The site on this Bacillota acyl carrier protein posed a mixed chemical problem: its helices exposed leucine, isoleucine and valine side chains right beside charged ones. Covering such a surface displaces water from both kinds of group, which rewards the first and can penalize the second.

Target sequence: MSKVSETVFKCHTKLMKERGIERESCAELEVRRANGIDSLGIVNLILDIEEELNIDMDEYLPSIRKCKTIGEIVNIIENACA

Starting nanobody: EVQLVESGGGLVQAGGSLRLSCAASGRRFSRYSMGWFRQAPGKERTFVARIYPLFGITYYADSVKGRFTISRDNAKNTVYLQMNSLKPEDTAIYYCAATREVGGLEEFSYWGQGTQVTVSS

Modelled complex:
Amino acid sequence: MSKVSETVFKCHTKLMKERGIERESCAELEVRRANGIDSLGIVNLILDIEEELNIDMDEYLPSIRKCKTIGEIVNIIENACA
Amino acid sequence: EVQLVESGGGLVQAGGSLRLSCAASGRRFSRYSMGWFRQAPGKERTFVARIYPLFGITYYADSVKGRFTISRDNAKNTVYLQMNSLKPEDTAIYYCAATREVGGLEEFSYWGQGTQVTVSS
Repeated sequence: MSKVSETVFKCHTKLMKERGIERESCAELEVRRANGIDSLGIVNLILDIEEELNIDMDEYLPSIRKCKTIGEIVNIIENACA
Repeated sequence: EVQLVESGGGLVQAGGSLRLSCAASGRRFSRYSMGWFRQAPGKERTFVARIYPLFGITYYADSVKGRFTISRDNAKNTVYLQMNSLKPEDTAIYYCAATREVGGLEEFSYWGQGTQVTVSS
């Protein structure tokens, strides 16, 4: 498991916990309100990931908004970090 | 750290319009939520409007919905409050505020000195 995937899953698990959802994140989870990711949830997730990885994701924001699963977000960020 | 300076306040007749500006200094302005608050004489400071980072999400107090518009220009490190259809009850000192938190209103950490808006009848 890459550092990027570990960070994304950690940040997403934290977001879900803050919203009362007791679940561990994984690549197969969908980007949905039921998984803690509504319009503000995705902002919170992106900000946490940027802080943990010390990166700037401006170029990739439109692509991240189109992602349907957490694994797709991981892939985009792995490419941003390459 | 962020420093905030408001401008654009003044005296305006009821029904008029005014645009407030808030110049921000500091790194990564684009990653802050920005907000406007106001305090009328003898009253507690109250929330007016908030704009979140990244995707242009905004929230307004019920008393100003449809009349006020918050916006930001990340290239200029500036946030604006367009105030239309002003009423005497909008008279207050208006404060610009900033936070890196996505949570509630009590999480705003940086504040400007305020600009006076006076709406005459």

Both chains are numbered sequentially, without an antibody numbering scheme. All structures and binding effects here were computed rather than measured, and may be mistaken.

Initially, the binder's CDR2 residues Y52, P53, L54, F55 and I57 covered the hydrophobic patch around target V43. R31 in CDR1 reached the acidic rim, and V102 in CDR3 touched target N44. In each trial, a script made swaps in the best design so far, called the template.

## Trial 1: R31S, P53Y, Y59F

With R31S in CDR1 and P53Y and Y59F in CDR2, the nanobody was predicted to bind far worse. R31 had rested on target L47 and formed salt bridges with E50, D56 and D58, while P53 had touched target V43 and Y59 had grazed target L40. The variant could not be placed reliably, so lost charge and added bulk were only possible causes.

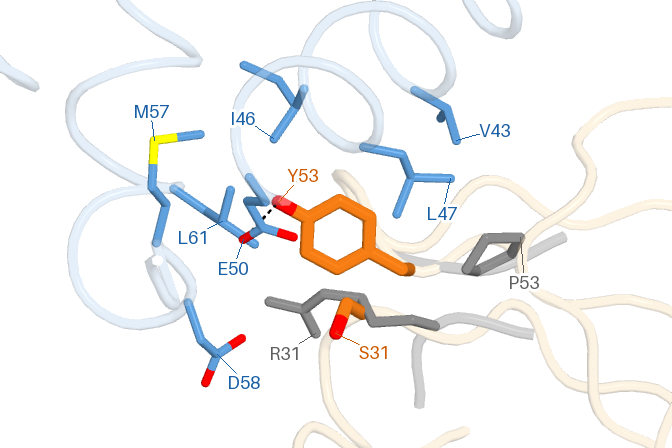
R31S and P53Y near target V43, L47, E50 and D58, with old side chains gray, new ones orange and target residues blue. Each close-up shows one of several predicted models, with close polar atoms joined by dashes; the text goes by what most predictions agree on, which may be fewer bonds.

## Trial 2: F55R

The lone swap F55R was far inferior by the score. The phenyl ring had nestled against target I42, V43, I46, L61 and R65, and no dependable pose emerged without it. Arginine probably suited neither the oily surroundings nor the positive charge of target R65.

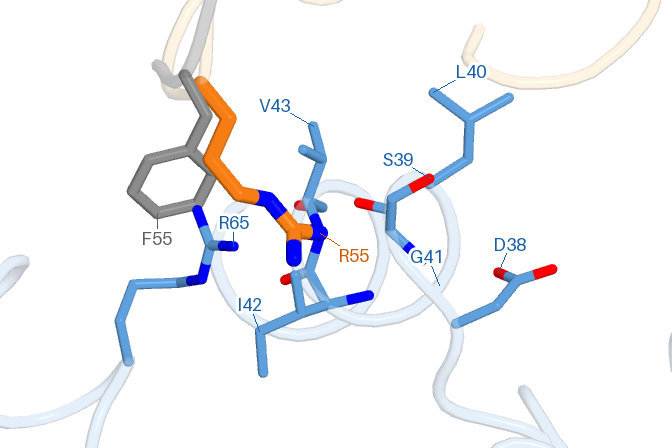
F55R, laid onto the template's pose, beside target I42, V43 and R65.

## Trial 3: R31N, Y52T, F55Y

Combining R31N, Y52T and F55Y made predicted binding far worse. The swaps removed the charge facing the acidic rim, took a ring away from target L40 and added a hydroxyl at the hydrophobic patch. Any could have mattered, and the pose was too uncertain to interpret.

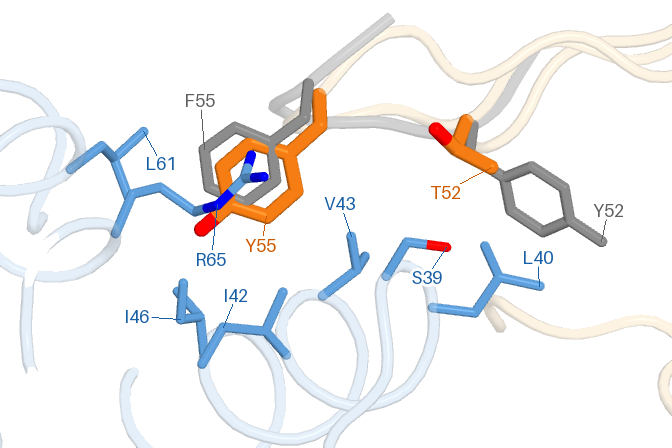
F55Y and Y52T, laid onto the template's pose, with target L40, I42, V43 and L61.

## Trial 4: F55W, G103D, G104R

F55W, together with G103D and G104R in CDR3, was predicted to bind better. The larger ring stayed on the patch, traded target I46 for I64 and hydrogen-bonded to the backbone of target L61, which a phenyl ring cannot do.

Neither glycine had made steady contact. D103 now formed a salt bridge with target R19 and a hydrogen bond with target N44, while R104 found no lasting partner and binder I57 left target L40. The new polar contacts may have helped, though no swap could be credited alone. This design became the template.

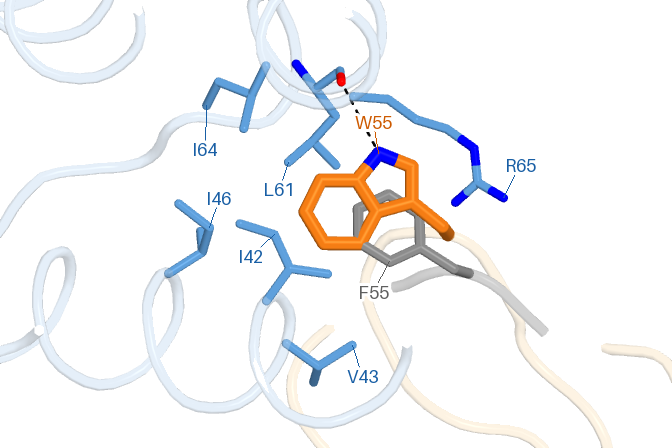
F55W among target I42, V43, L61, I64 and R65.

## Trial 5: R31T, R100T

The score rated R31T with the CDR3 swap R100T far inferior. R100 had only brushed target E51, whereas R31 had been paired with the acidic rim. Losing R31 seemed the likelier cause, but there was no trustworthy pose to inspect.

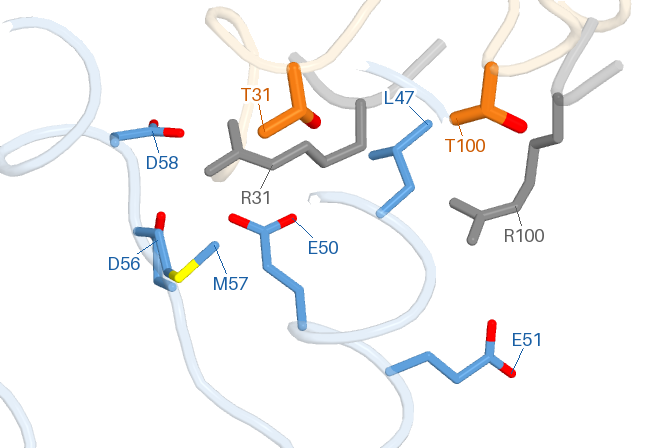
R31T and R100T with target E50, E51, D56 and D58.

## Trial 6: R31S

On its own, R31S was predicted to bind worse. Serine lost the salt bridges to target E50, D56 and D58 and scarcely reached L47. This isolated swap suggested that arginine did double duty, with its aliphatic stem on the leucine and its charged tip among the acids.

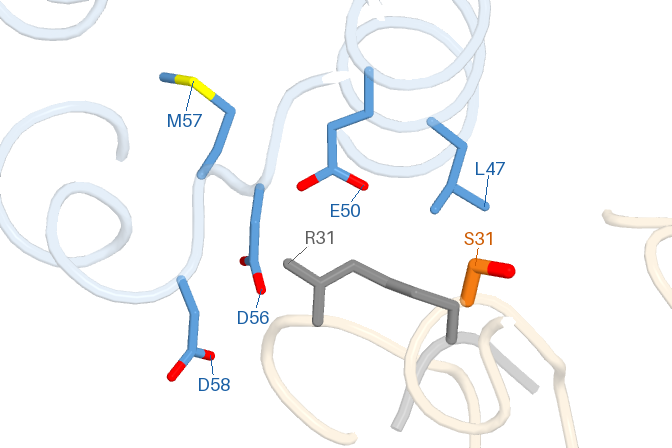
R31S beside target L47, E50, D56 and D58.

## Trial 7: L54F, W55F, R104P

The variant carrying L54F, W55F and R104P was inferior by the score. F54 met the same target residues as leucine had: V43, I46, L47 and L61. F55 gave up target I64 and the backbone hydrogen bond. P104 remained out of steady contact, but its neighbor D103 lost the bridge to target R19, perhaps because proline constrained the loop.

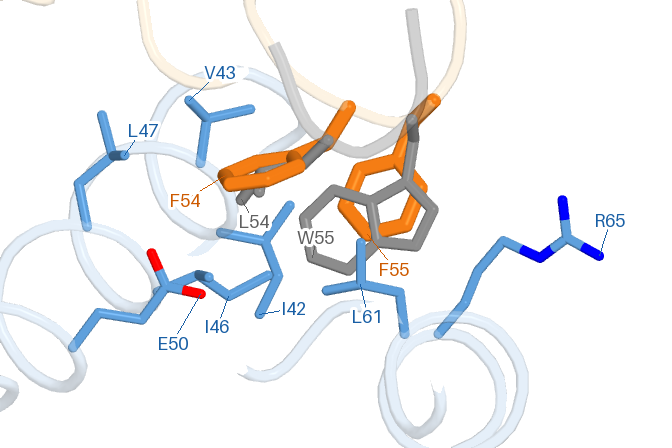
W55F and L54F against target V43, I46, L47 and L61.

## Trial 8: R31Q, Y52V

Pairing R31Q with Y52V gave far worse predicted binding. Q31 still lay against target L47, and V52 against target L40, but the salt bridges at position 31 vanished. New contacts from binder R28 to target N54 and binder V102 to target V43 did not compensate. Glutamine apparently had enough reach for packing but lacked the charge, and the smaller residue at 52 may have added to the cost.

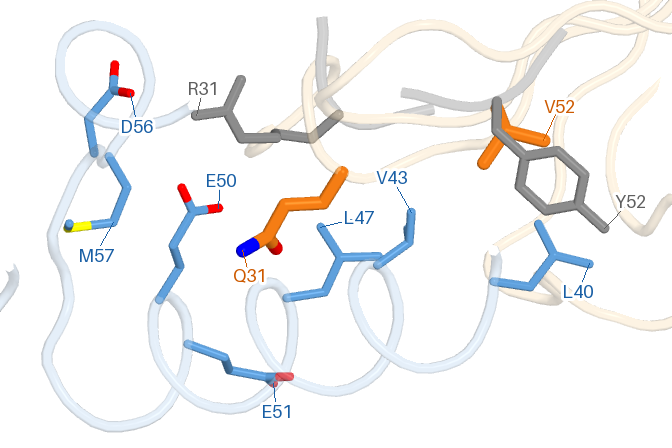
R31Q and Y52V near target L40, L47, E50 and D56.

## Trial 9: L54F, W55F

L54F and W55F, this time with R104 retained, were predicted to bind worse. Both rings lay on the patch and binder I57 regained target L40, but the hydrogen bond to target L61 was gone. The proline of trial 7 was therefore not required for a decline, although the two ring swaps remained entangled.

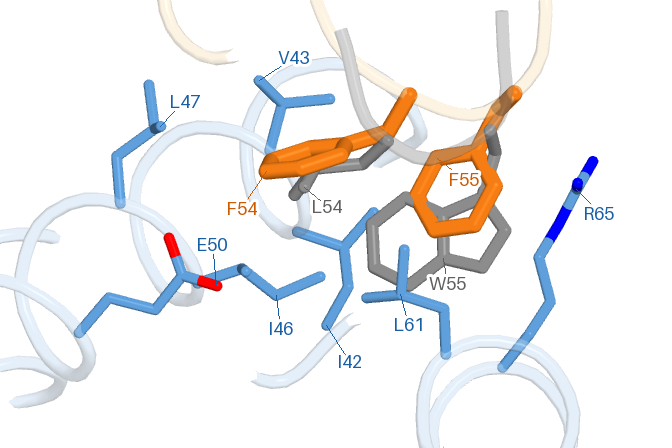
W55F and L54F with target I42, V43, I46 and L61.

## Trial 10: L54K, Y59F, D103P

Together, L54K, Y59F and D103P proved far inferior by the score. K54 kept leucine's packing partners and bridged to target E50 and D58, but binder R31 lost target D56 and D58 and picked up E51. The lysine may have competed for acids that were already served.

Meanwhile, P103 replaced polar bonds with packing against target L40 and N44, binder V102 left target N44, and F59 had no steady contact.

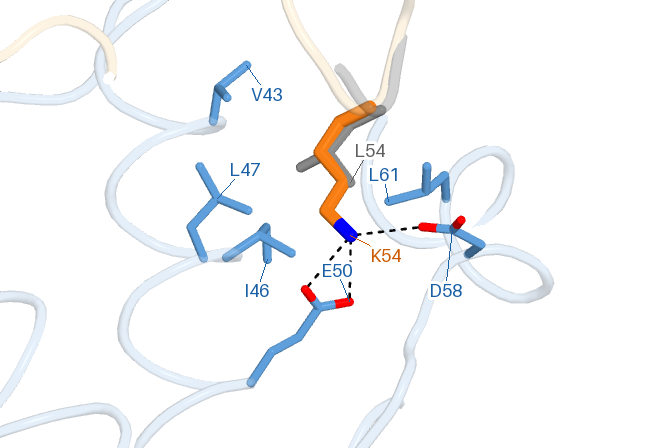
L54K beside target I46, L47, E50 and D58.

## Trial 11: W55L, V102G, D103L

Predicted binding was far worse after W55L, V102G and D103L. L55 retained only target V43 and R65, suggesting that leucine covered the patch less fully than a ring. G102 hardly reached target N44, and L103 exchanged the bridge to target R19 for packing on L40 and N44. Gains elsewhere, including a bridge from binder R104 to target E18, were not enough.

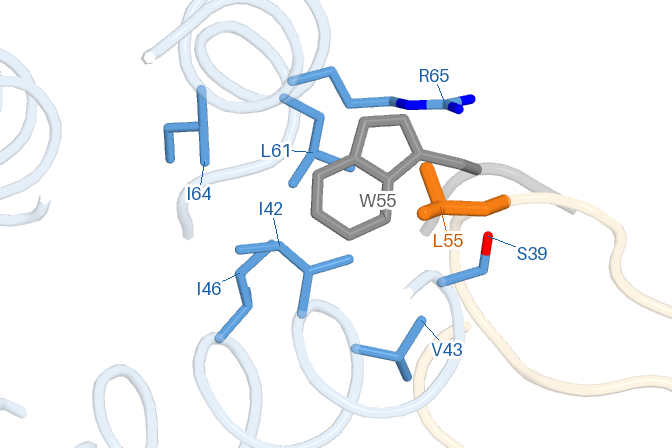
W55L among target I42, V43, L61 and R65.

## Trial 12: R31Q, L54V, R100F

R31Q, L54V and R100F yielded a far inferior design by the score. They removed positive charges near the target's acids and shortened a side chain that had spanned target V43, I46, L47 and L61. No convincing pose was found, leaving the individual effects unknown.

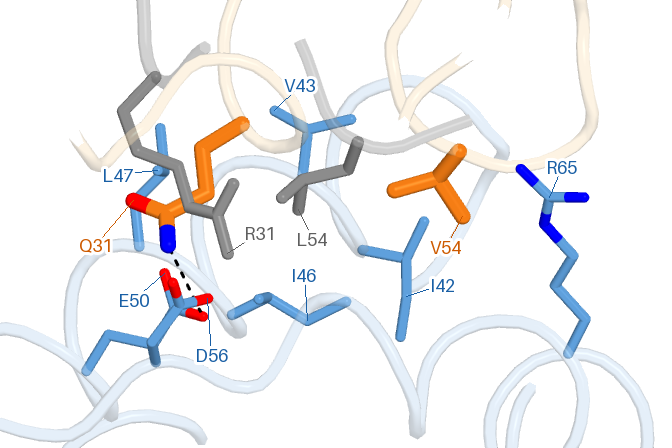
R31Q and L54V near target V43, L47, E50 and D56.

## Trial 13: T99A

The CDR3 swap T99A was predicted to bind better. Neither side chain made steady contact with the target, yet the neighbors changed partners. Binder E101 and V102 settled against target L47 and R104 approached the like charge of target K14, while V102 lost target N44 and D103 lost its bridge to target R19. The smaller residue probably acted indirectly, by letting the loop reseat. T99A was carried into the template.

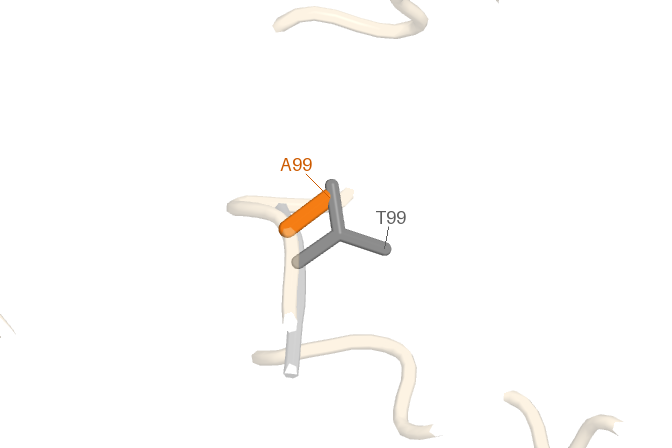
T99A, with no target residue close enough to be drawn.

## Trial 14: L54F, W55F, R104G

On this template, L54F, W55F and R104G were far inferior by the score. R104 had by now lain against target E18 and N44, with salt bridges to E18 and D48. Glycine erased those contacts, and binder V102 left target L47. The rings again covered the patch without the backbone hydrogen bond. The steeper fall than in trial 9 suggested that R104 had become valuable, though the templates differed.

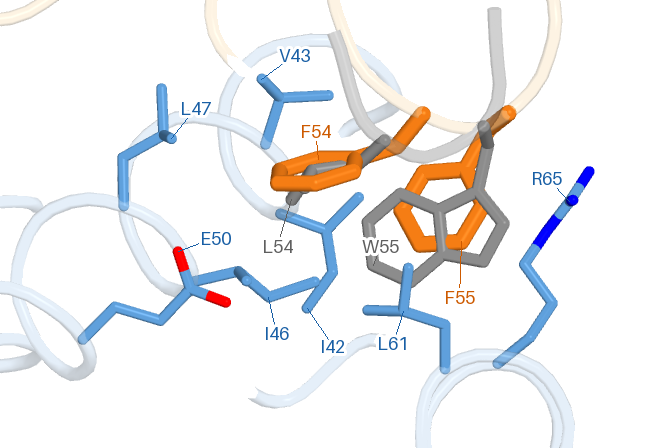
W55F and L54F beside target I42, I46, L47 and R65.

## Trial 15: E101N

E101N alone was predicted to bind far worse. Glutamate had leaned on target L47, whereas the shorter, neutral asparagine made no steady contact. That small loss did not fully explain so large an effect.

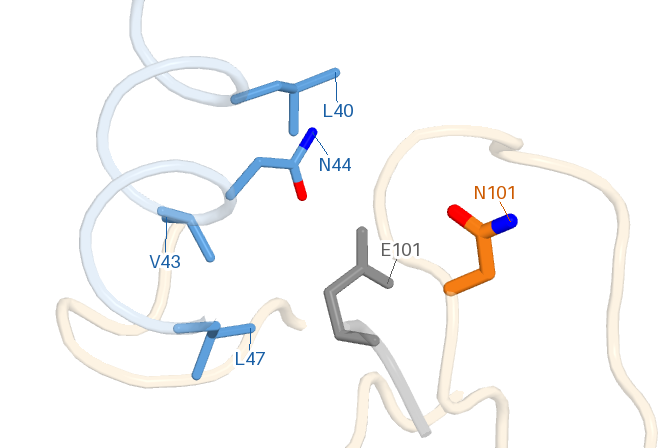
E101N near target N44 and L47.

## Trial 16: R31G, E101Q

By the score, R31G with E101Q was far inferior. G31 lost the salt bridges to the rim and only skimmed target L47. Q101 kept target L47 and added a hydrogen bond to N44, while binder P53 and R104 lost packing on target V43 and E18, respectively. Removing R31 probably contributed, but neutralizing E101 may also have hurt.

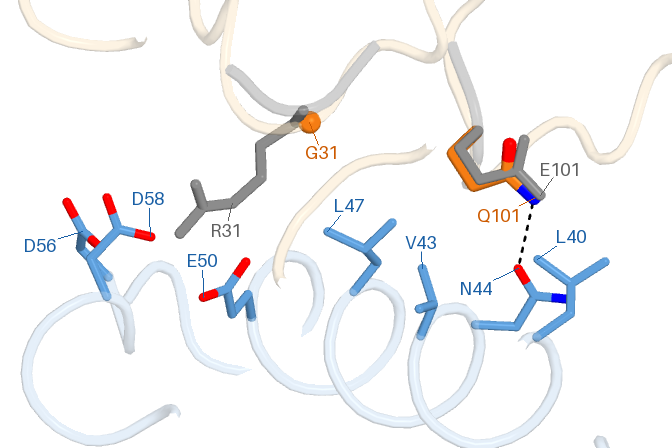
R31G and E101Q with target N44, L47, E50 and D58.

## Trial 17: M34V, W55F

M34V in CDR1, combined with W55F, was superior by the score. F55 regained target I46 while giving up I64 and the backbone hydrogen bond, and binder P53 left target V43. Position 34 made no steady target contact before or after, so any effect was presumably internal. The contacts did not explain the gain, but tryptophan was evidently dispensable here, which cast suspicion on L54F in the earlier pairings. Both swaps were kept.

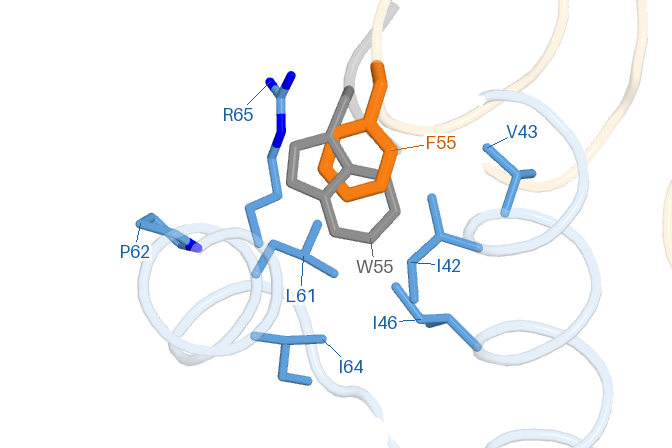
W55F among target I42, V43, I46, L61 and R65.

## The resulting design and its lessons

The design from trial 17 was the best overall and was predicted to bind far better than the start. It carried M34V, T99A, G103D and G104R, with position 55 back at phenylalanine.

Final sequence: EVQLVESGGGLVQAGGSLRLSCAASGRRFSRYSVGWFRQAPGKERTFVARIYPLFGITYYADSVKGRFTISRDNAKNTVYLQMNSLKPEDTAIYYCAAAREVDRLEEFSYWGQGTQVTVSS

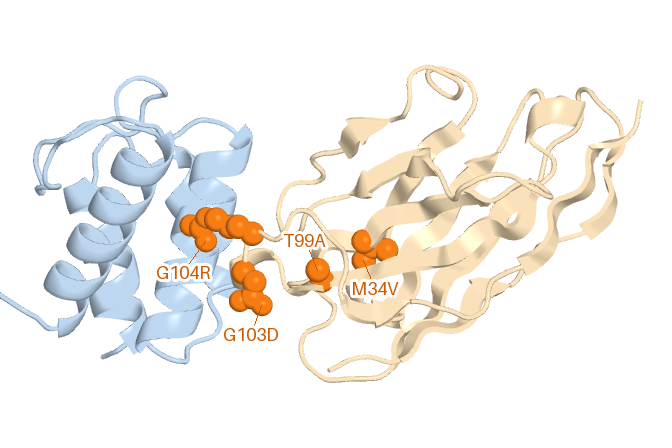
The final complex, with the target pale blue, the binder pale orange and side chains that differ from the start as orange spheres.

The predictions favored a hydrophobic center flanked by positive charges. In the center, binder L54 and a nonpolar aromatic at 55, phenylalanine or tryptophan, covered the patch around target V43 and L61, with binder Y52 on target L40. At the rim, they favored arginine at 31 against target E50, D56 and D58, supported in the final model by binder R28 and R100. In CDR3, they favored a small alanine at 99, glutamate at 101 and valine at 102 against target L47, and arginine at 104 reaching target E18 and D48.

They argued against replacing R31, putting arginine at 55 or shortening E101 to asparagine. Less directly, because other swaps came along, they also disfavored leucine at 55, glycine at 104 in the reseated loop, and a larger, smaller or positively charged substitute for L54.